# Fitting an antibody to a DUF3606 domain

The binder covers a patch of two helical stretches and neighbouring loops on a DUF3606 domain-containing protein from an unclassified Methylobacterium. This surface mixes acidic side chains with arginine, proline and tryptophan.

Target: MNENLKPDPHAPRSVNVTEPWTRAYWARYFEVPVEAVEDAVATVGEDPGAVAAHLGKSWPAQDGGGIV

Starting antibody Fv: VH: QVQLQQSGAELMKPGASVKISCKATGYTLTSGYLAWVKQRPGHGLEWIGEILPSKGRTNYNEKFKGKATFTADTSSNTAYMQLSSLTSEDSAVYYCARIGDALAEFDYWGQGTTLTVSS VL: DIQMTQTTSSLSASLGDRVTISCRASQDISNFLNWYQQKPDGTVKLLIYYANRLQSGVPSRFSGSGSGTDYSLTISNLEQEDIATYFCQQSYKLPYTFGGGTKLEIK

Predicted complex (target, then binder):
Amino acid sequence: MNENLKPDPHAPRSVNVTEPWTRAYWARYFEVPVEAVEDAVATVGEDPGAVAAHLGKSWPAQDGGGIV
Amino acid sequence: QVQLQQSGAELMKPGASVKISCKATGYTLTSGYLAWVKQRPGHGLEWIGEILPSKGRTNYNEKFKGKATFTADTSSNTAYMQLSSLTSEDSAVYYCARIGDALAEFDYWGQGTTLTVSS
Amino acid sequence: DIQMTQTTSSLSASLGDRVTISCRASQDISNFLNWYQQKPDGTVKLLIYYANRLQSGVPSRFSGSGSGTDYSLTISNLEQEDIATYFCQQSYKLPYTFGGGTKLEIK
Repeated sequence: MNENLKPDPHAPRSVNVTEPWTRAYWARYFEVPVEAVEDAVATVGEDPGAVAAHLGKSWPAQDGGGIV
Repeated sequence: QVQLQQSGAELMKPGASVKISCKATGYTLTSGYLAWVKQRPGHGLEWIGEILPSKGRTNYNEKFKGKATFTADTSSNTAYMQLSSLTSEDSAVYYCARIGDALAEFDYWGQGTTLTVSS
Repeated sequence: DIQMTQTTSSLSASLGDRVTISCRASQDISNFLNWYQQKPDGTVKLLIYYANRLQSGVPSRFSGSGSGTDYSLTISNLEQEDIATYFCQQSYKLPYTFGGGTKLEIK
């Protein structure tokens, strides 16, 4: 029983743009308007690395030490 | 200086359709989402849905799918909501509102449009 | 859908009073909670967004607080112009939903 798999509302696992809180999270994370995140997802899917590349941003930001 | 100016009150018969307009001034309608909200006395406020005019993307509250249709004319900076197959349950005040980019706050509201549906 | 509950439907207070309006969400909404003022003429204005952030141009006597499922709007030093109905609204998940409203009257 995986009832302990409650999502952290501030740490979504993919770039999901169907819910307002995840739109807000990724727009803030990438420092772009929500429309830009939505366009990126429509073009390259929900993978954060692919979205970051589309937006000309790093993934993950700052930390290249083996954490994805 | 942001303003949303809605079309005037409407008196309609059951079965008809109506189109309510929302003209934006002080900002470009294509910059983000615009919401539509219904208010009936005793029923509070209901979000009907939203449109992103730059892409024509819409999200409808399931309760209003088939009832409401959103469009926008970017050249006139005006959004529209059409309500079809009107019944007395559609009698309400309808608002348009701008949705803020980051936190989905409805930061500017139109003045409201009263729709009365009576036989 | 996330249900928003304002248990107090009307409230009467005196000029200069401090009033608190409560709002409860049916699930954790992580501070995605906005407050609106609707004047008797139907005019609607945003007061507070993201639980506790004051909208530009709103008097500082308005403040918001809370977290999780429980949120509050506080109006200090109540003025005549504060006669209105106050609505909370969650902006966490679609569909956006509103509380039933709290009508404030000055006595």

Binder residues are marked heavy or light and numbered sequentially along each chain; unmarked residues are the target's. Every structure and change in binding here is computed, not measured. The working design is the best so far, initially the starting Fv.

## Trial 1

Problem: Heavy D101, in CDR-H3, rests against P33 and V34 and hydrogen-bonds to the V34 backbone. Say we make heavy D101N. Is a gain, a loss or no real change in binding predicted?

Solution: A loss, with no reliable pose. Asparagine keeps the size but drops the charge, which probably makes it a poorer partner for a backbone NH.

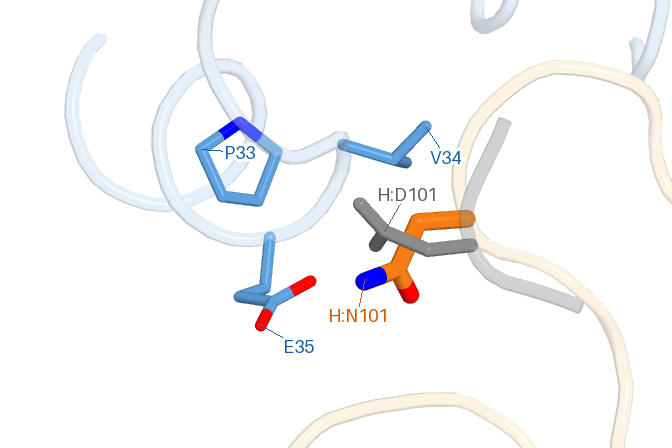
Heavy D101N beside P33, V34 and E35, with the old side chain gray, the new one orange and target residues blue. In every panel, a dashed line is a polar contact in that particular model; the discussion ignores those that don't recur across predictions.

## Trial 2

Problem: Heavy K55, in CDR-H2, forms a salt bridge with D39. Where does heavy K55R stand against the working design in predicted binding?

Solution: Ahead, so it is kept. The bridge persists, while heavy L52 now meets E38 and heavy S54 packs against E35. Arginine's broader charged group may settle the loop against this acidic helix.

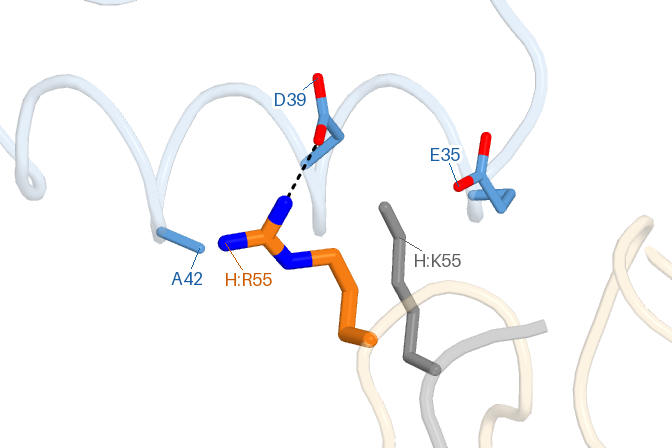
Heavy K55R with E35, D39 and A42.

## Trial 3

Problem: Light Y96, in CDR-L3, lies against P20. Is light Y96M predicted to strengthen or weaken the complex?

Solution: Strengthen it, and the mutation is carried forward. The partner is still P20, so the contacts do not explain the gain; flexible methionine may fit the proline ring more closely.

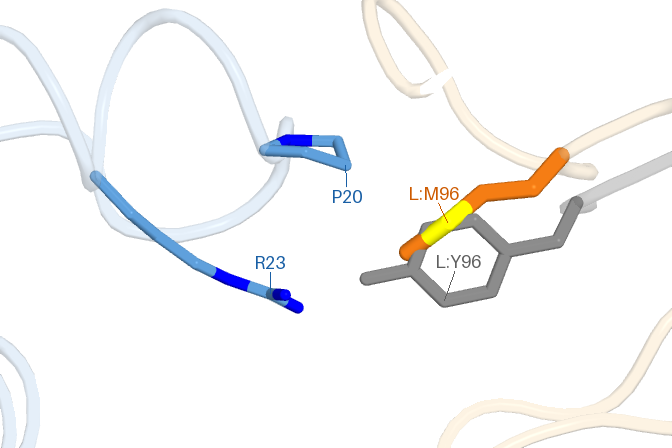
Light Y96M with P20 and R23.

## Trial 4

Problem: Heavy L52, in CDR-H2, leans on E38. Suppose we introduce heavy L52H. Should we expect a gain, a loss or little change?

Solution: A large predicted loss, without a dependable pose. A rigid, polar ring may fit poorly where leucine covers the glutamate's carbon stem.

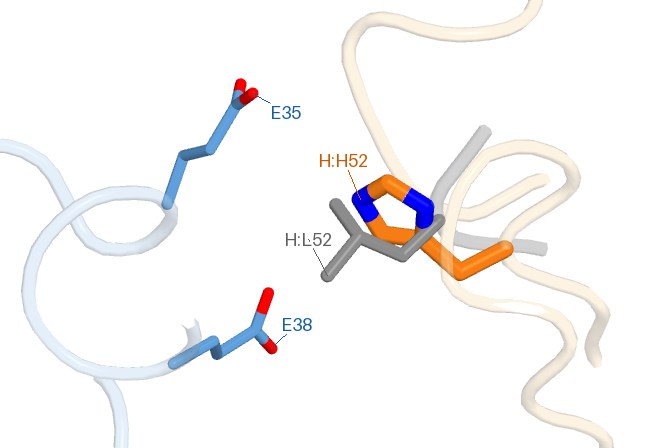
Heavy L52H with E35 and E38.

## Trial 5

Problem: Light F32, in CDR-L1, contacts W21 and A24. Where does the prediction place light F32Y?

Solution: Level with the working design, which stays. Tyrosine keeps W21 and hydrogen-bonds to R28, which heavy A102 also engages. But heavy S54 loses its hydrogen bond to E35 and heavy R55 leaves A42, perhaps cancelling the benefit.

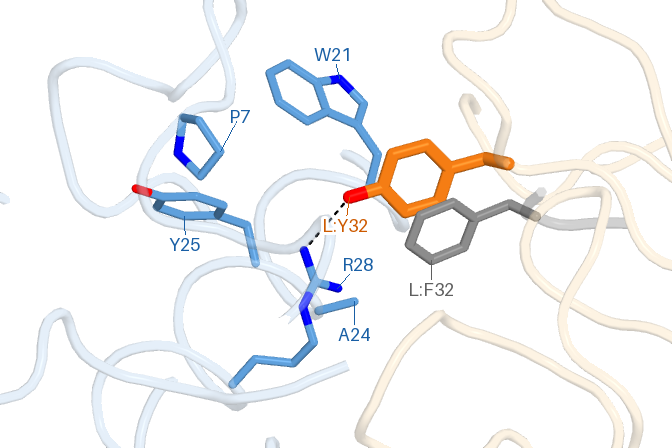
Light F32Y with W21, A24 and R28.

## Trial 6

Problem: Heavy R55 lies along E38 and A42, light Y92 in CDR-L3 holds W21 by packing and a backbone hydrogen bond, and light M96 touches P20. Do heavy R55W, light Y92H and light M96L strengthen or weaken the modelled complex?

Solution: They weaken it greatly, and no credible pose emerges. Removing a positive charge beside the acidic helix could hurt, but the three effects cannot be separated.

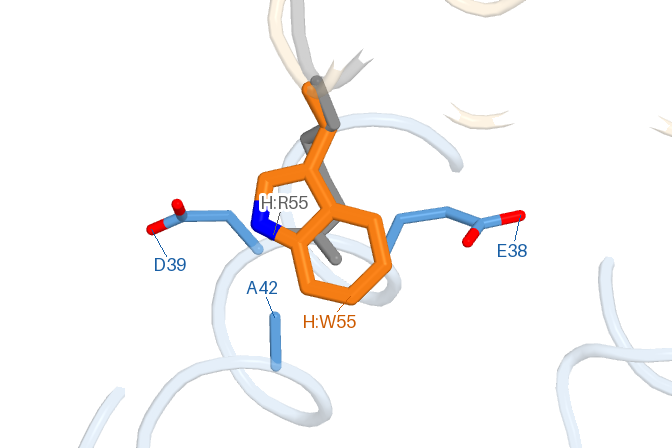
Heavy R55W, laid onto the earlier design's pose, with E38, D39 and A42.

## Trial 7

Problem: Light S30, in CDR-L1, only grazes D8. Say we make light S30N. Gain, loss or no real change in predicted binding?

Solution: No real change, so it is not adopted. Asparagine finds no lasting partner, suggesting that this edge position contributes little. Hydrogen bonds from heavy S54 to E35 and heavy D101 to V34 also disappear, with no evident overall cost.

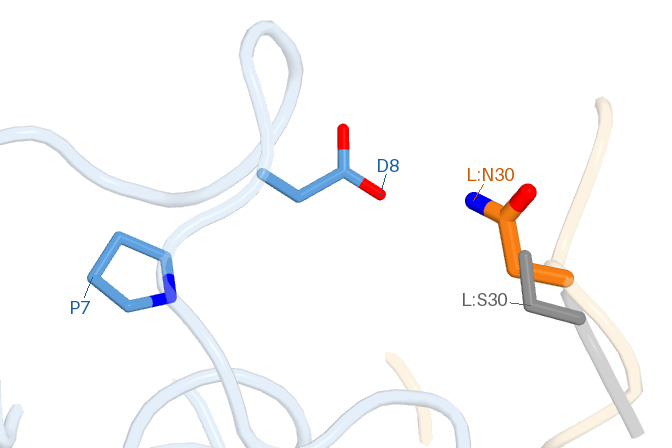
Light S30N with P7 and D8.

## Trial 8

Problem: Heavy D101 holds P33 and V34, light Y50 in CDR-L2 has no consistent contact, and light L94 in CDR-L3 touches P20 and bonds to E19 through its backbone. Where is a variant with heavy D101S, light Y50K and light L94V predicted to stand?

Solution: Far behind the working design, with its placement uncertain. Losing the aspartate is a plausible cause, given trial 1, though either light mutation could contribute.

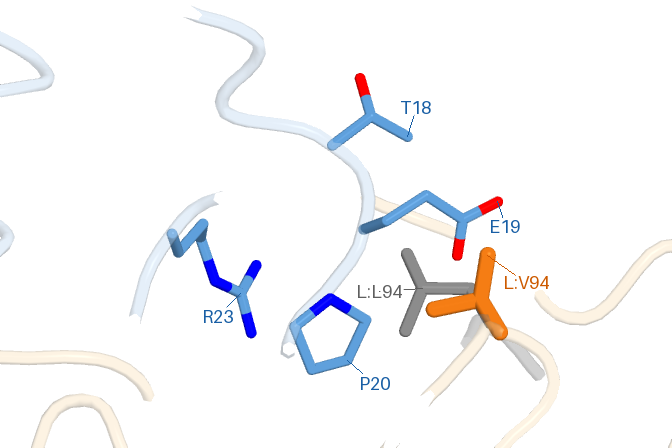
Light L94V with T18, E19, P20 and R23.

## Trial 9

Problem: Heavy D101 meets P33 and V34, light F32 meets W21 and A24, and light Y92 meets W21. Should heavy D101H, light F32K and light Y92N strengthen or weaken the complex?

Solution: They weaken it sharply in the prediction. Heavy H101 bonds through its backbone to R28, light K32 pairs with D8 and touches W21, and light N92 hydrogen-bonds to W21. These new polar links apparently cannot replace the V34 anchor and the aromatic rings.

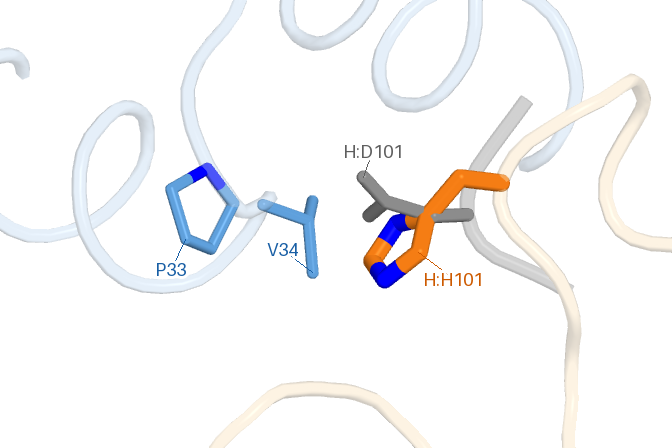
Heavy D101H with P33 and V34, the old binder laid onto the new pose.

## Trial 10

Problem: Heavy R57, in CDR-H2, forms a salt bridge with E38, touches V17 and hydrogen-bonds to the V17 backbone. Suppose we make heavy R57E. Is a gain, a loss or little change expected?

Solution: A large predicted loss, with no trustworthy pose. Reversing the charge probably turns attraction to E38 into repulsion, and glutamate cannot donate the bond to V17.

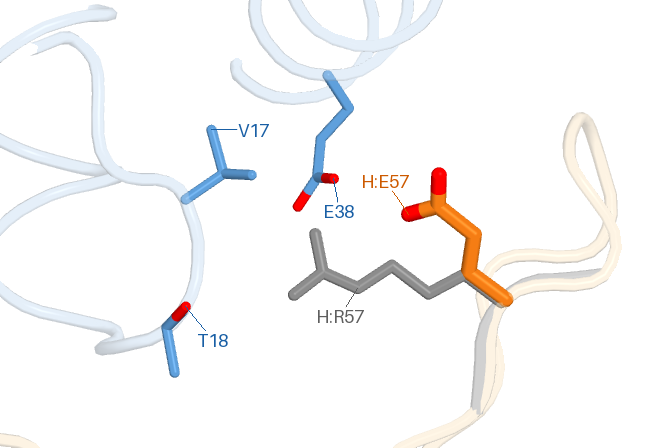
Heavy R57E, laid onto the earlier design's pose, with V17, T18 and E38.

## Trial 11

Problem: Heavy L52 touches E38, heavy D101 holds P33 and V34, and light R53 in CDR-L2 sits near the like-charged R28. How do heavy L52V, heavy D101S and light R53G together compare in predicted binding?

Solution: Behind the working design. Valine hardly reaches E38, serine and glycine make no stable contact, and heavy S54 and heavy R55 lose their hold on E35 and E38, respectively. The lost contacts seem to outweigh any relief from repulsion.

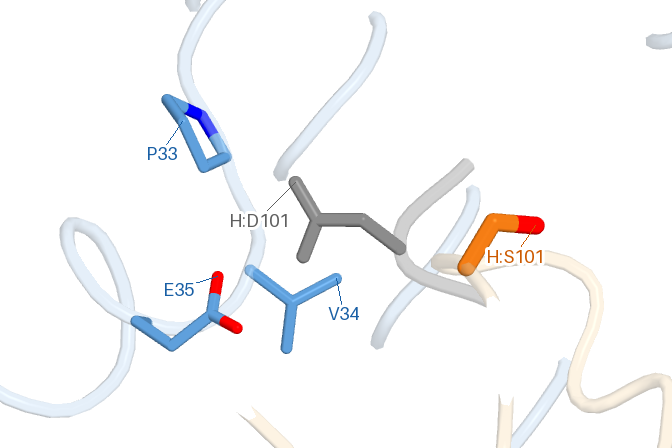
Heavy D101S with P33, V34 and E35.

## Trial 12

Problem: Light Y92 packs against W21, and their backbones share a hydrogen bond. Does light Y92N alone strengthen or weaken the modelled complex?

Solution: It weakens it. Both kinds of contact survive, although heavy R55 leaves A42. A small amide probably covers tryptophan less well than an aromatic ring does.

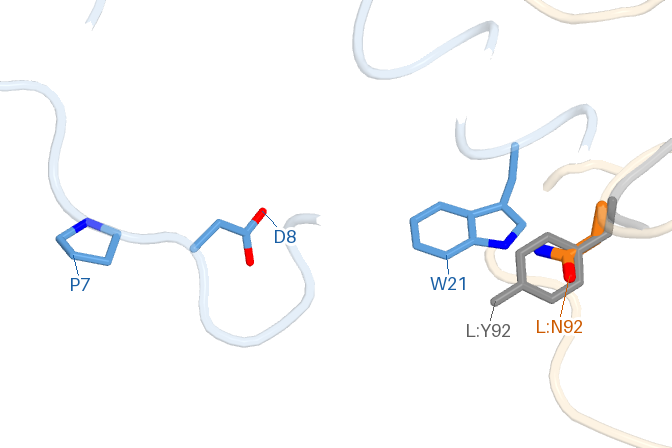
Light Y92N with P7, D8 and W21.

## Trial 13

Problem: In CDR-H3, heavy L103 just brushes A24 and heavy A104 just brushes P20; light F32 contacts W21 and A24. Say we combine heavy L103Y, heavy A104S and light F32Y. Gain, loss or no real change in predicted binding?

Solution: A large gain, and all three are kept. Heavy Y103 lies against R28 and hydrogen-bonds to the V68 backbone. Heavy S104 packs on P20 and bonds to its backbone. Light Y32 and the heavy A102 backbone both bond to R28.

The added hydroxyls seem to turn marginal contacts into specific ones. Light F32Y alone was neutral, so at least one heavy mutation probably matters, but neither is isolated.

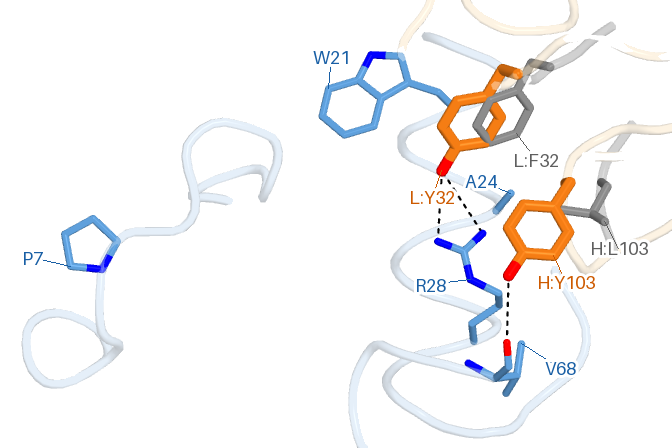
Light F32Y and heavy L103Y with W21, A24, R28 and V68.

## Trial 14

Problem: Heavy Y33, in CDR-H1, sits against R23, V34 and E38 and hydrogen-bonds to E38. Where does heavy Y33F stand in predicted binding?

Solution: Far behind the working design. The pose shifts, putting phenylalanine against Y25 and R28, and heavy R55 no longer packs on E38. Only a hydroxyl is removed, so its bond to E38 likely helps position the antibody.

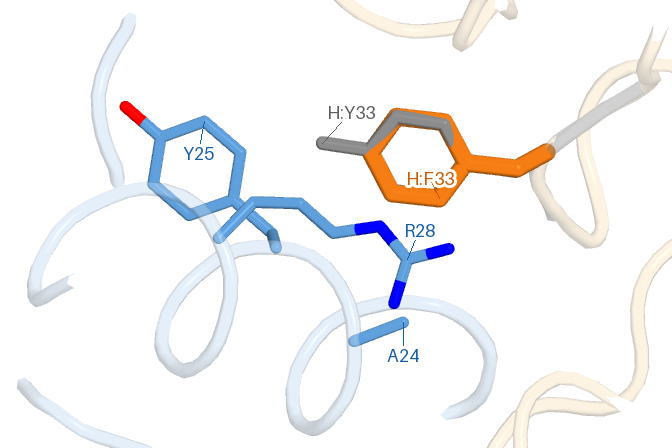
Heavy Y33F with A24, Y25 and R28, the old binder laid onto the new pose.

## Trial 15

Problem: Heavy S104 bonds to P20, light Y92 holds W21, and light L94 contacts E19 and P20. Are heavy S104M, light Y92I and light L94R predicted to strengthen or weaken the complex?

Solution: Weaken it severely, leaving no convincing pose. Methionine lacks serine's hydroxyl, isoleucine lacks the ring, and arginine may bring positive charge near R23. Any of these could be responsible.

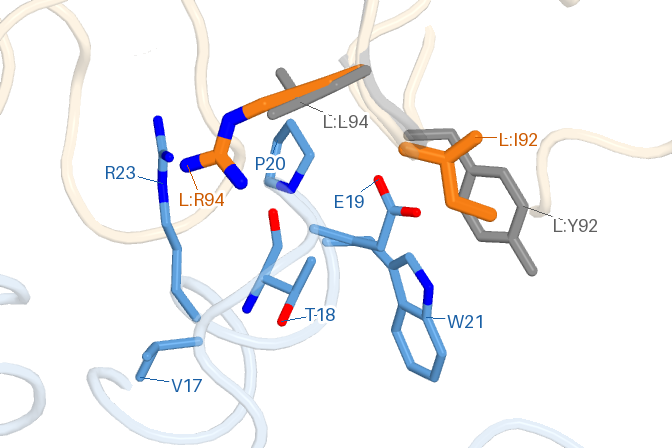
Light L94R and light Y92I, laid onto the earlier design's pose, with E19, P20, W21 and R23.

## Trial 16

Problem: Heavy L52 lies across E35 and E38, light Y32 touches W21 and bonds to R28, and light M96 meets P20. Suppose we make heavy L52Y, light Y32S and light M96L. Should we expect a gain, a loss or little change?

Solution: A large predicted loss. Heavy Y52 keeps only E38, light S32 hydrogen-bonds to W21 but misses R28, and light L96 still touches P20. Contacts around CDR-H2 also rearrange. Crowding there and the missing light-chain ring may both contribute.

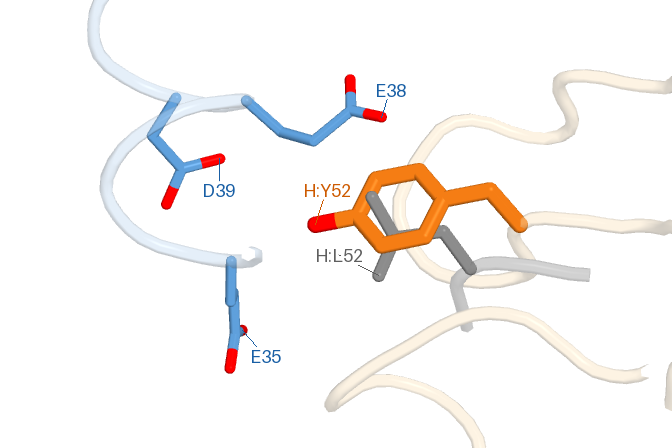
Heavy L52Y with E35, E38 and D39.

## Trial 17

Problem: Light L94 rests on P20, with its backbone bonded to E19. Where does the prediction place light L94Y?

Solution: Level with the working design, which is unchanged. Tyrosine keeps both contacts, spreads over T18 and E19, and hydrogen-bonds to R23, while heavy S54 stops packing on E35. The position evidently has room for a ring, but extra contacts need not improve predicted binding.

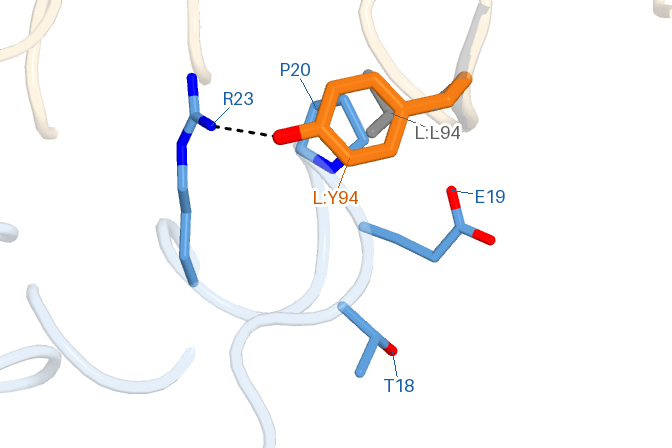
Light L94Y with T18, E19, P20 and R23.

## What this target wants from a binder

The best design comes from trial 13 and carries heavy K55R, L103Y and A104S with light F32Y and Y96M. It is predicted to bind far better than the start, with a confidently modelled interface.

Final design: VH: QVQLQQSGAELMKPGASVKISCKATGYTLTSGYLAWVKQRPGHGLEWIGEILPSRGRTNYNEKFKGKATFTADTSSNTAYMQLSSLTSEDSAVYYCARIGDAYSEFDYWGQGTTLTVSS VL: DIQMTQTTSSLSASLGDRVTISCRASQDISNYLNWYQQKPDGTVKLLIYYANRLQSGVPSRFSGSGSGTDYSLTISNLEQEDIATYFCQQSYKLPMTFGGGTKLEIK

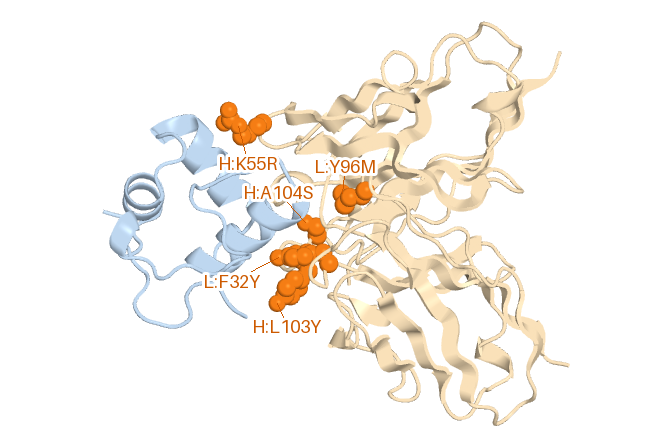
The final complex, with the target pale blue, the binder pale orange and side chains that differ from the start as orange spheres.

Along the acidic helix, the predictions favor arginines at heavy 55 and 57 for D39 and E38, leucine at heavy 52, and a tyrosine at heavy 33 whose hydroxyl reaches E38. Nearby, they favor aspartate at heavy 101 for the V34 backbone. Heavy E50 pairs with R23 and heavy S54 bonds to E35, though neither was varied.

Around P20, W21 and R28, they favor methionine at light 96, aromatic rings at light 92 and 32, and the combined hydroxyls of heavy Y103, heavy S104 and light Y32. Light 30 accepts serine or asparagine, and light 94 leucine or tyrosine.

They disfavor negative charge facing E38, a ring at heavy 52, removing the heavy Y33 hydroxyl or the heavy D101 charge, and trading the aromatic cover on W21 for small polar side chains.